The target was a PD-(D/E)XK nuclease domain-containing protein from Prevotellaceae.

Target sequence: MTDSYIVELKYCKSNTSDSQVQQLFRDAAAQVSRYAESNMVKELVKTTILHKLVVVYRGVDMVLCEELLEQ

Starting nanobody binder, numbered sequentially along the chain: QVQLQESGGGLVQTGGSLRLSCKASGRTSSLGSMAWSRQAPGKQREFVASISLKLGFTYYSGSVKGRFTVSRDNAKETVYLQMNDLKPEDSAVYYCAALNRITLGPREELYDYWGRGTQVTVSS

Predicted complex (target, then binder):
């Protein structure tokens, strides 16, 4: 055990614009950041390094896979 | 901290294949993603492919999707780029890059560690 991942996965239709994909990313990043502050996730961080990841699919293609920096 | 060494470049005919390797050494346990970029003479460097090291997600530029495959061998701390159906426009110096977090896609400016590159030349 060394690393833990919390992954927020979003899907959108194949005709979704790049700007709409970026808005989905921003919304997902806010959501996963809030989930990371839960008591359950804080318990997991005691023993691992927590990584927050957002993945966005547009149609069948992954168009974003980004780890959020913790400041 | 992290040193990257590419290998496997060379001369190949159109339609041929090559496999590039990038060996990472140093403080590699914190690496999150690795990527391949390429630069032809007189052109800007362009993104080719990337892979998340622990989760295995991959991302490809449109120009190589379907022809190139990026993969990792964890035991060897090596990332590969399998290049099939090569074309003269694939001729370039291919660079390996690495980053301590996951970012996939054409975001080369975020990568902190870079190799010296390996030349790929595709003859007609």

All structures and binding effects described here were computed from modelled interfaces, and none was measured.

The first step, F57M, replaced the binder's Phe57, a CDR2 residue that packed against target Leu53, Val55, Met62 and Cys65. Once it was introduced, the predicted interaction remained about as strong as before. Met57 kept these contacts except Leu53, and binder Thr103 began to pack on target Glu66. A long, flexible hydrophobic chain could apparently stand in for the ring, but the starting design remained the best design so far.

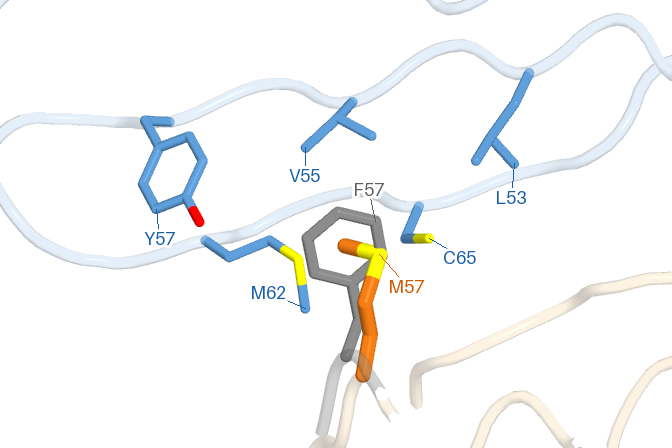
F57M is shown with target Leu53, Val55, Met62 and Cys65, with the old side chain gray, the new one orange and target residues blue. In every panel, a dashed line is a polar contact in that particular model; the description keeps to bonds found in a majority of the models.

L104I altered the binder's CDR3, where Leu104 packed on target Cys65 and formed a backbone-to-backbone hydrogen bond with it. According to the structural model, the substitution greatly decreased binding, and it was dropped. The variant could not be placed reliably on the target. Isoleucine is as hydrophobic as leucine but branches nearer the backbone, so shape probably mattered.

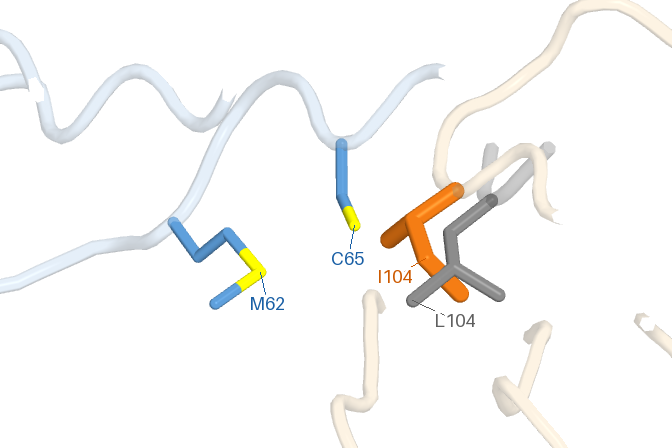
L104I is shown with target Met62 and Cys65.

L104M gave the same Cys65-facing position an unbranched side chain. Predicted affinity went down, though less than with isoleucine, and leucine was retained. Again no dependable binding geometry emerged. Methionine's flexibility may have allowed only a partial imitation of leucine.

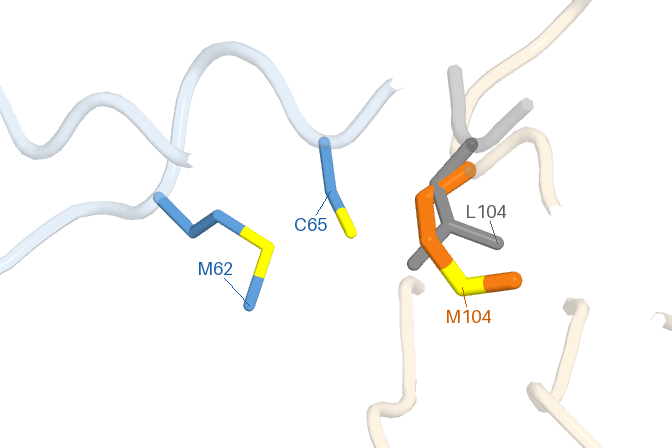
L104M is shown with target Met62 and Cys65.

K54F replaced the binder's Lys54 in CDR2, which formed a salt bridge with target Asp3 and lay against Tyr5. Predicted affinity after K54F stood below that of the best design so far. The modelled arrangement was uncertain, but phenylalanine cannot pair with a carboxylate, and loss of the salt bridge was a plausible cause.

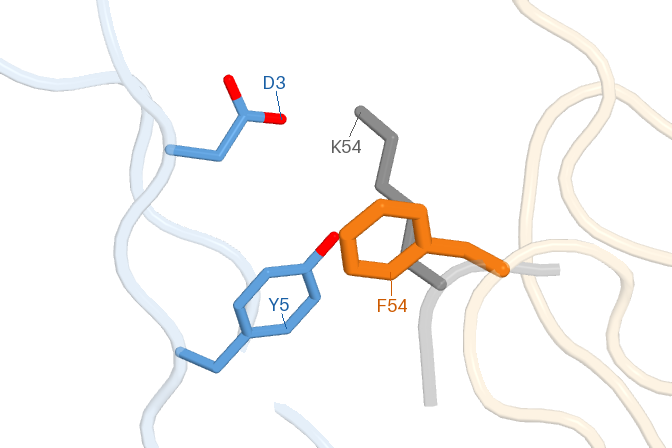
K54F is shown with target Asp3 and Tyr5.

The next step combined L53V+R107K. The binder's own Leu53, in CDR2, had no persistent target contact, while its Arg107, in CDR3, formed a salt bridge with target Glu66. The variant's predicted grip was tighter than before, and it became the best design so far. Lys107 preserved the salt bridge, Val53 stayed clear of the target, and binder Thr103 gained packing on Glu66. That packing had also appeared with F57M without benefit, so the contacts offered little explanation, and neither substitution could be credited alone.

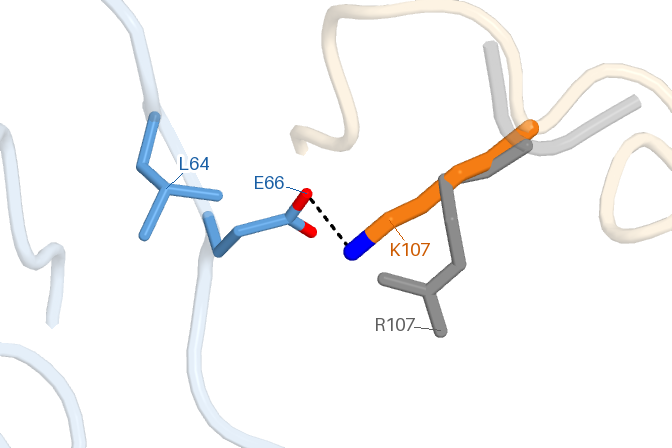
R107K is shown with target Leu64 and Glu66.

L55N+L104A changed the binder's Leu55, a CDR2 residue resting on target Tyr5, together with Leu104 at target Cys65. Introducing the pair sharply decreased predicted affinity, and it was discarded. No reliable complex was obtained. Asparagine is polar and alanine is small, so either or both could have cost hydrophobic packing.

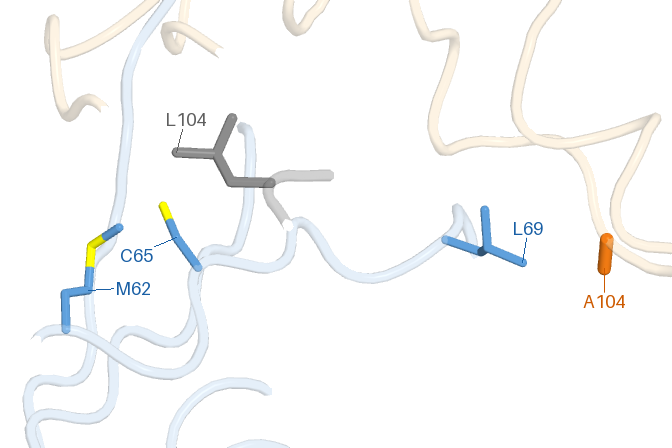
L104A is shown with target Met62, Cys65 and Leu69, with the variant laid onto the earlier design's pose.

Y59M replaced the binder's Tyr59 in CDR2, which packed on target Met62 and Val63. Once it was introduced, the modelled interaction strengthened, and the substitution was carried forward. Met59 kept those contacts and also reached target Leu64. Elsewhere, binder Phe57 regained contact with target Leu53, while binder Ile102 lost contact with Cys65. A pliable nonpolar chain may have followed this hydrophobic stretch of strand better than a rigid phenol ring.

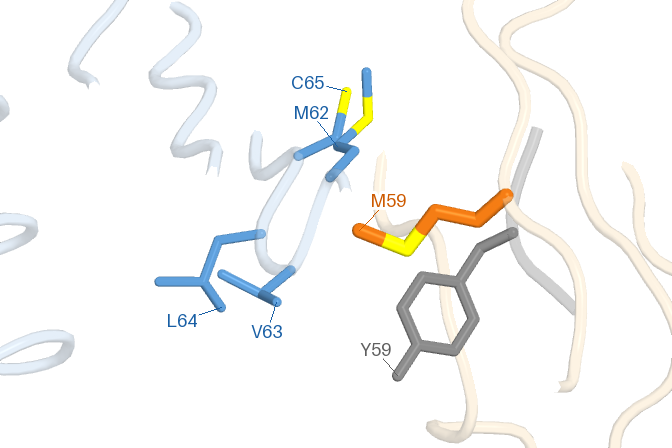
Y59M is shown with target Met62, Val63, Leu64 and Cys65.

T103D changed the binder's Thr103 in CDR3, which at this stage only grazed target Cys65 and Glu66. According to the structural model, it decreased binding, and threonine was kept. Asp103 lay against Glu66, bringing like charges together, and binder Lys107 lost its packing on that glutamate. Electrostatic repulsion was the likely cause.

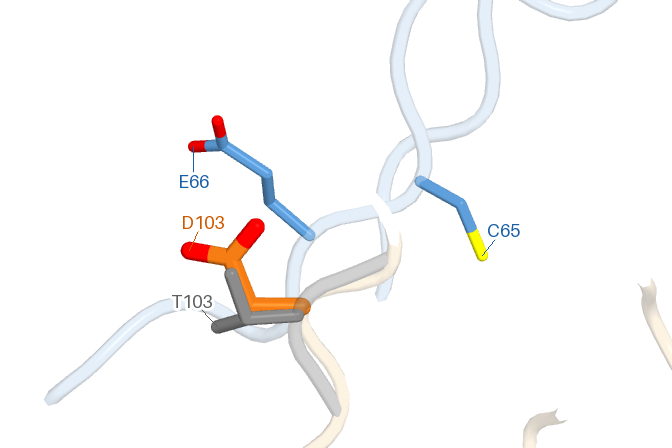
T103D is shown with target Cys65 and Glu66.

L55I exchanged the binder leucine on target Tyr5 for its isomer. Predicted affinity fell steeply, and the variant was set aside. Ile55 still packed on Tyr5, but binder Phe57 lost target Leu53 and Cys65. In CDR3, Ile102 gained packing on target Glu67 and Thr103 hydrogen-bonded to that residue's backbone. Branching near the backbone may have shifted CDR2 and partly unseated Phe57.

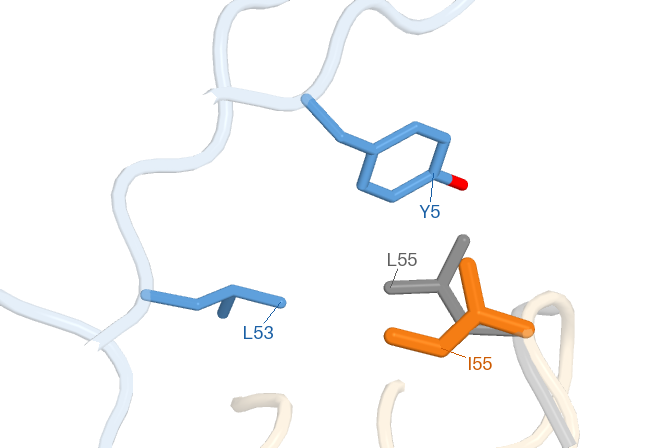
L55I is shown with target Tyr5 and Leu53.

I102R replaced the binder's Ile102 in CDR3, which packed on target Tyr5 and Leu53 and used its backbone to hydrogen-bond with Glu67, including to that residue's own backbone. Predicted affinity after I102R stood far below that of the best design so far. Arg102 touched target Tyr5, His51, Leu53 and Glu67, but the backbone-to-backbone bond was gone. Binder Thr103 bonded to the Glu67 backbone instead, Phe57 lost target Leu53 and Cys65, and Arg101 lost Glu67. The long, charged chain probably disturbed the loop's fit despite its wider reach.

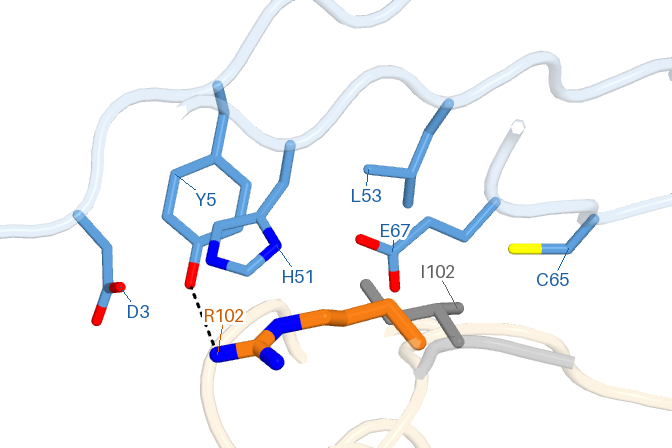
I102R is shown with target Asp3, Tyr5, His51, Leu53, Cys65 and Glu67.

T103K+L104T altered the binder's Thr103, in marginal contact with target Cys65 and Glu66, and Leu104, anchored on Cys65. The variant's predicted grip was far looser than before, and it was not kept. Its placement could not be established. Lysine might have complemented Glu66, but its effect could not be separated from putting a small, polar residue at the sensitive position 104.

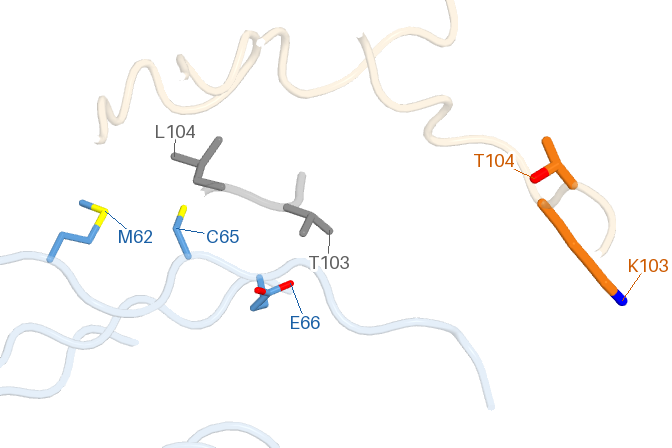
T103K+L104T is shown with target Met62, Cys65 and Glu66, with the variant laid onto the earlier design's pose.

L104E put an acidic residue in place of the binder leucine on target Cys65. Introducing it greatly decreased predicted affinity, and it was rejected. Glu104 nevertheless kept the backbone hydrogen bond and the packing, while binder Lys54 gained contact with target Tyr5 and Ile102 lost it. The cost may have come from holding a carboxylate against a largely nonpolar surface.

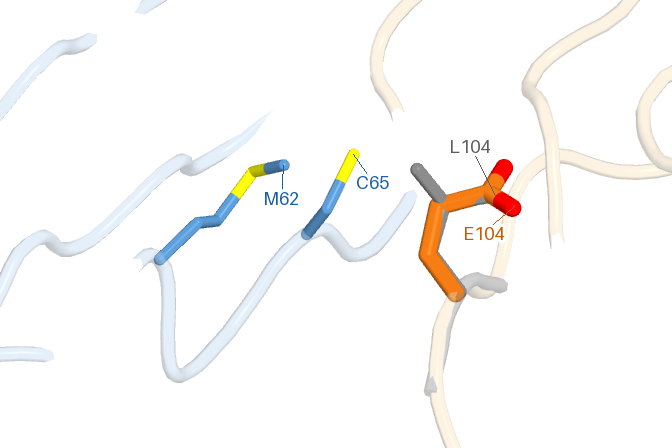
L104E is shown with target Met62 and Cys65.

L104F placed an aromatic ring at the same Cys65 contact. Once it was introduced, the predicted interaction weakened markedly, and leucine again stayed. The model settled on no trustworthy orientation. The ring was possibly too bulky or rigid for the space leucine occupied.

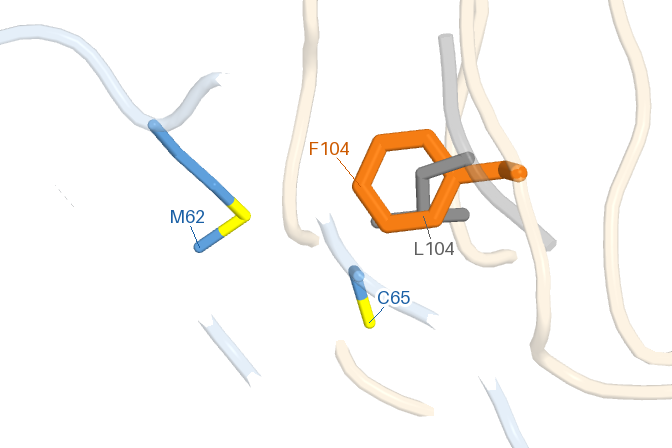
L104F is shown with target Met62 and Cys65.

L55M+L104F replaced both the binder leucine on target Tyr5 and the one on Cys65. According to the structural model, the pair strongly decreased binding, and it was dropped. The binding geometry was unresolved. Because L104F alone had produced a large predicted loss, this step said little about methionine at position 55.

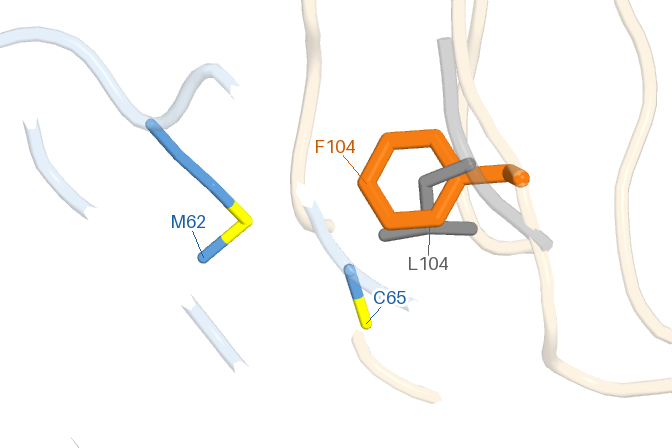
L104F, from the paired substitution, is shown with target Met62 and Cys65.

F57V shortened the binder residue that spanned target Leu53, Val55, Met62 and Cys65. Predicted affinity dropped sharply, and phenylalanine was retained. No credible docked arrangement was found. Since methionine had been tolerated, the site probably required hydrophobic reach, which valine lacks, more than aromaticity.

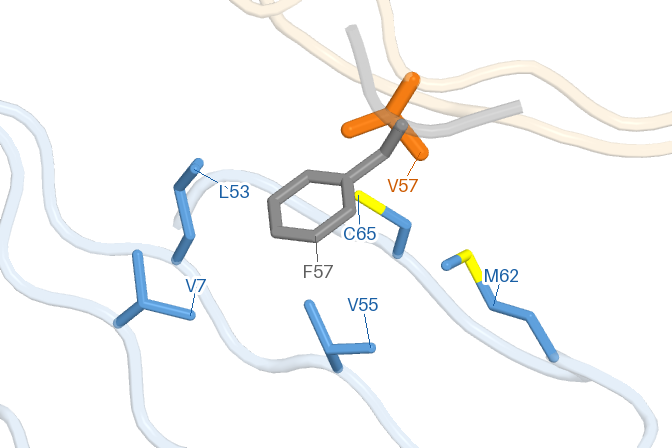
F57V is shown with target Val7, Leu53, Val55, Met62 and Cys65.

I102T introduced a hydroxyl where binder Ile102 packed on target Tyr5 and Leu53 and bonded through its backbone to Glu67. Predicted affinity after I102T stood below that of the best design so far. Thr102 kept Leu53 and added a side-chain hydrogen bond to Glu67, but lost Tyr5 and the backbone-to-backbone bond. As with arginine, binder Thr103 bonded to the Glu67 backbone and Phe57 lost target Leu53 and Cys65; Lys107 also lost packing on Glu66. The new polar contact apparently did not repay these losses.

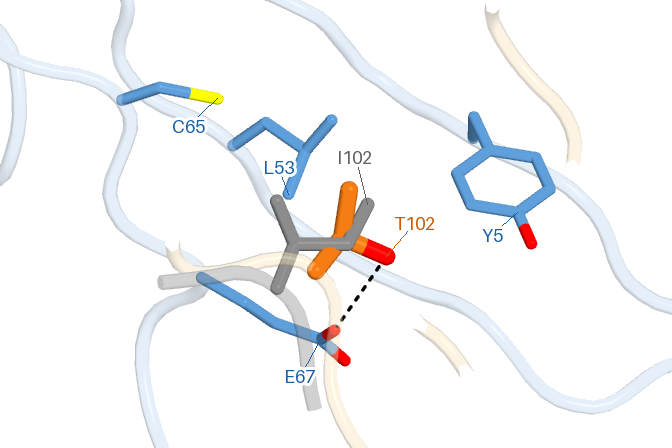
I102T is shown with target Tyr5, Leu53, Cys65 and Glu67.

S52A removed the hydroxyl from the binder's Ser52, a CDR2 residue without sustained target contact. The variant's predicted grip was tighter than before, and it became the best design so far. Ala52 likewise stayed off the target, and binder Ile102 lost its packing on target Tyr5. The contacts did not explain the gain, although an indirect effect on CDR2 conformation was possible.

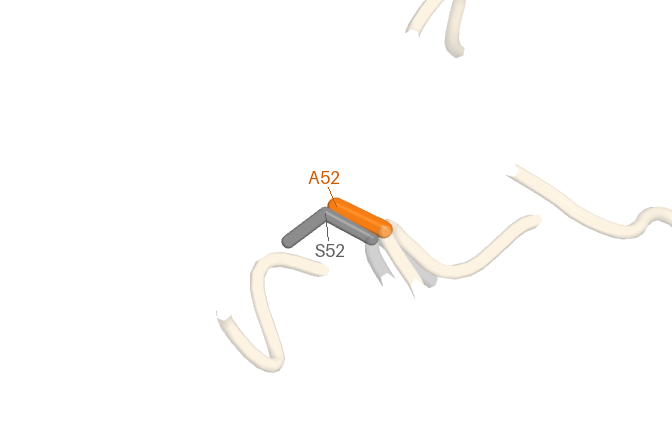
S52A is shown, with no target residue close enough to be drawn.

K54D+R101D reversed the charges of the binder's Lys54, paired with target Asp3, and Arg101, a CDR3 residue packed on target Glu67 and Leu69. Introducing the pair greatly decreased predicted affinity, and it was discarded. The variant had no well-defined position on the target. Each aspartate would have faced an acidic residue, making repulsion plausible, but their contributions were not separated.

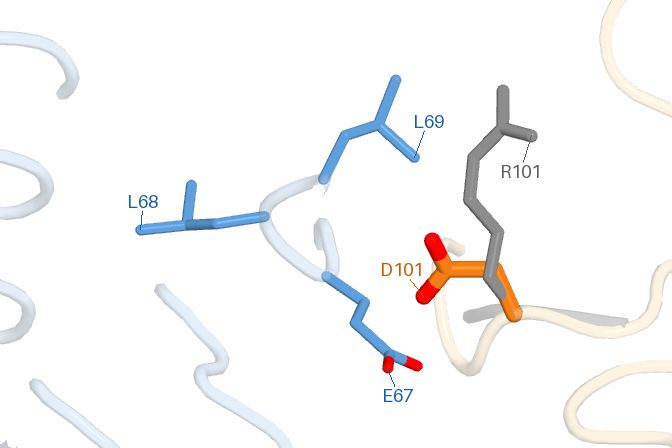
R101D is shown with target Glu67, Leu68 and Leu69, with the variant laid onto the earlier design's pose.

F57D+I102V changed the binder's Phe57, on the target's Leu53, Val55, Met62 and Cys65 patch, and Ile102, which now packed on target Leu53 and Cys65 and hydrogen-bonded to Glu67. Once the pair was introduced, the predicted interaction weakened, and neither substitution was kept. Asp57 touched only Met62, while Val102 preserved Leu53 and the Glu67 bonds but lost Cys65. Reduced hydrophobic coverage was the likely reason, though neither change was tested alone.

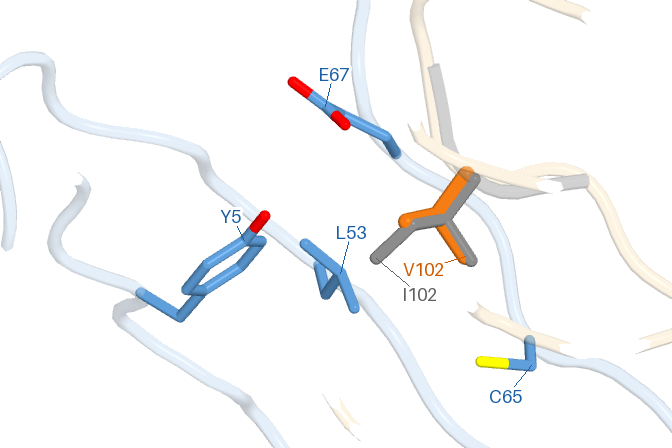
I102V is shown with target Tyr5, Leu53, Cys65 and Glu67.

The best design overall carried S52A+L53V+Y59M+R107K. It was predicted to bind far better than the starting nanobody, with moderate confidence in the modelled interface.

Final sequence: QVQLQESGGGLVQTGGSLRLSCKASGRTSSLGSMAWSRQAPGKQREFVASIAVKLGFTMYSGSVKGRFTVSRDNAKETVYLQMNDLKPEDSAVYYCAALNRITLGPKEELYDYWGRGTQVTVSS

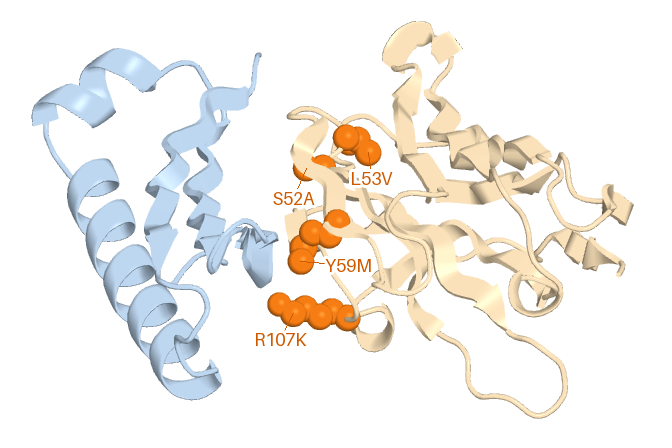
The final complex is shown with the target pale blue, the binder pale orange and the side chains that differ from the start as orange spheres.

Overall, the predictions favored a binder that covered the hydrophobic face of the target's strands and paired its CDR3 backbone with target Cys65 and Glu67. Binder position 104 preferred leucine to every alternative tried, and position 102 preferred isoleucine to arginine or threonine. Position 57 needed a long hydrophobic side chain, phenylalanine or methionine, over target Val55, Met62 and Cys65. Leucine suited position 55 against target Tyr5, and methionine suited position 59 against Met62 and Val63. Away from the contact surface, alanine was favored at binder position 52, and Val53 was adopted only together with Lys107.

Around this core, the predictions favored basic binder residues facing target acids: Lys54 at Asp3, Lys107 at Glu66 and Arg101 beside Glu67, with the untested framework Lys65 at Asp61. They argued against acidic residues near these sites, polar or shortened side chains in the hydrophobic core, and even isoleucine in place of the binder's Leu55 or Leu104.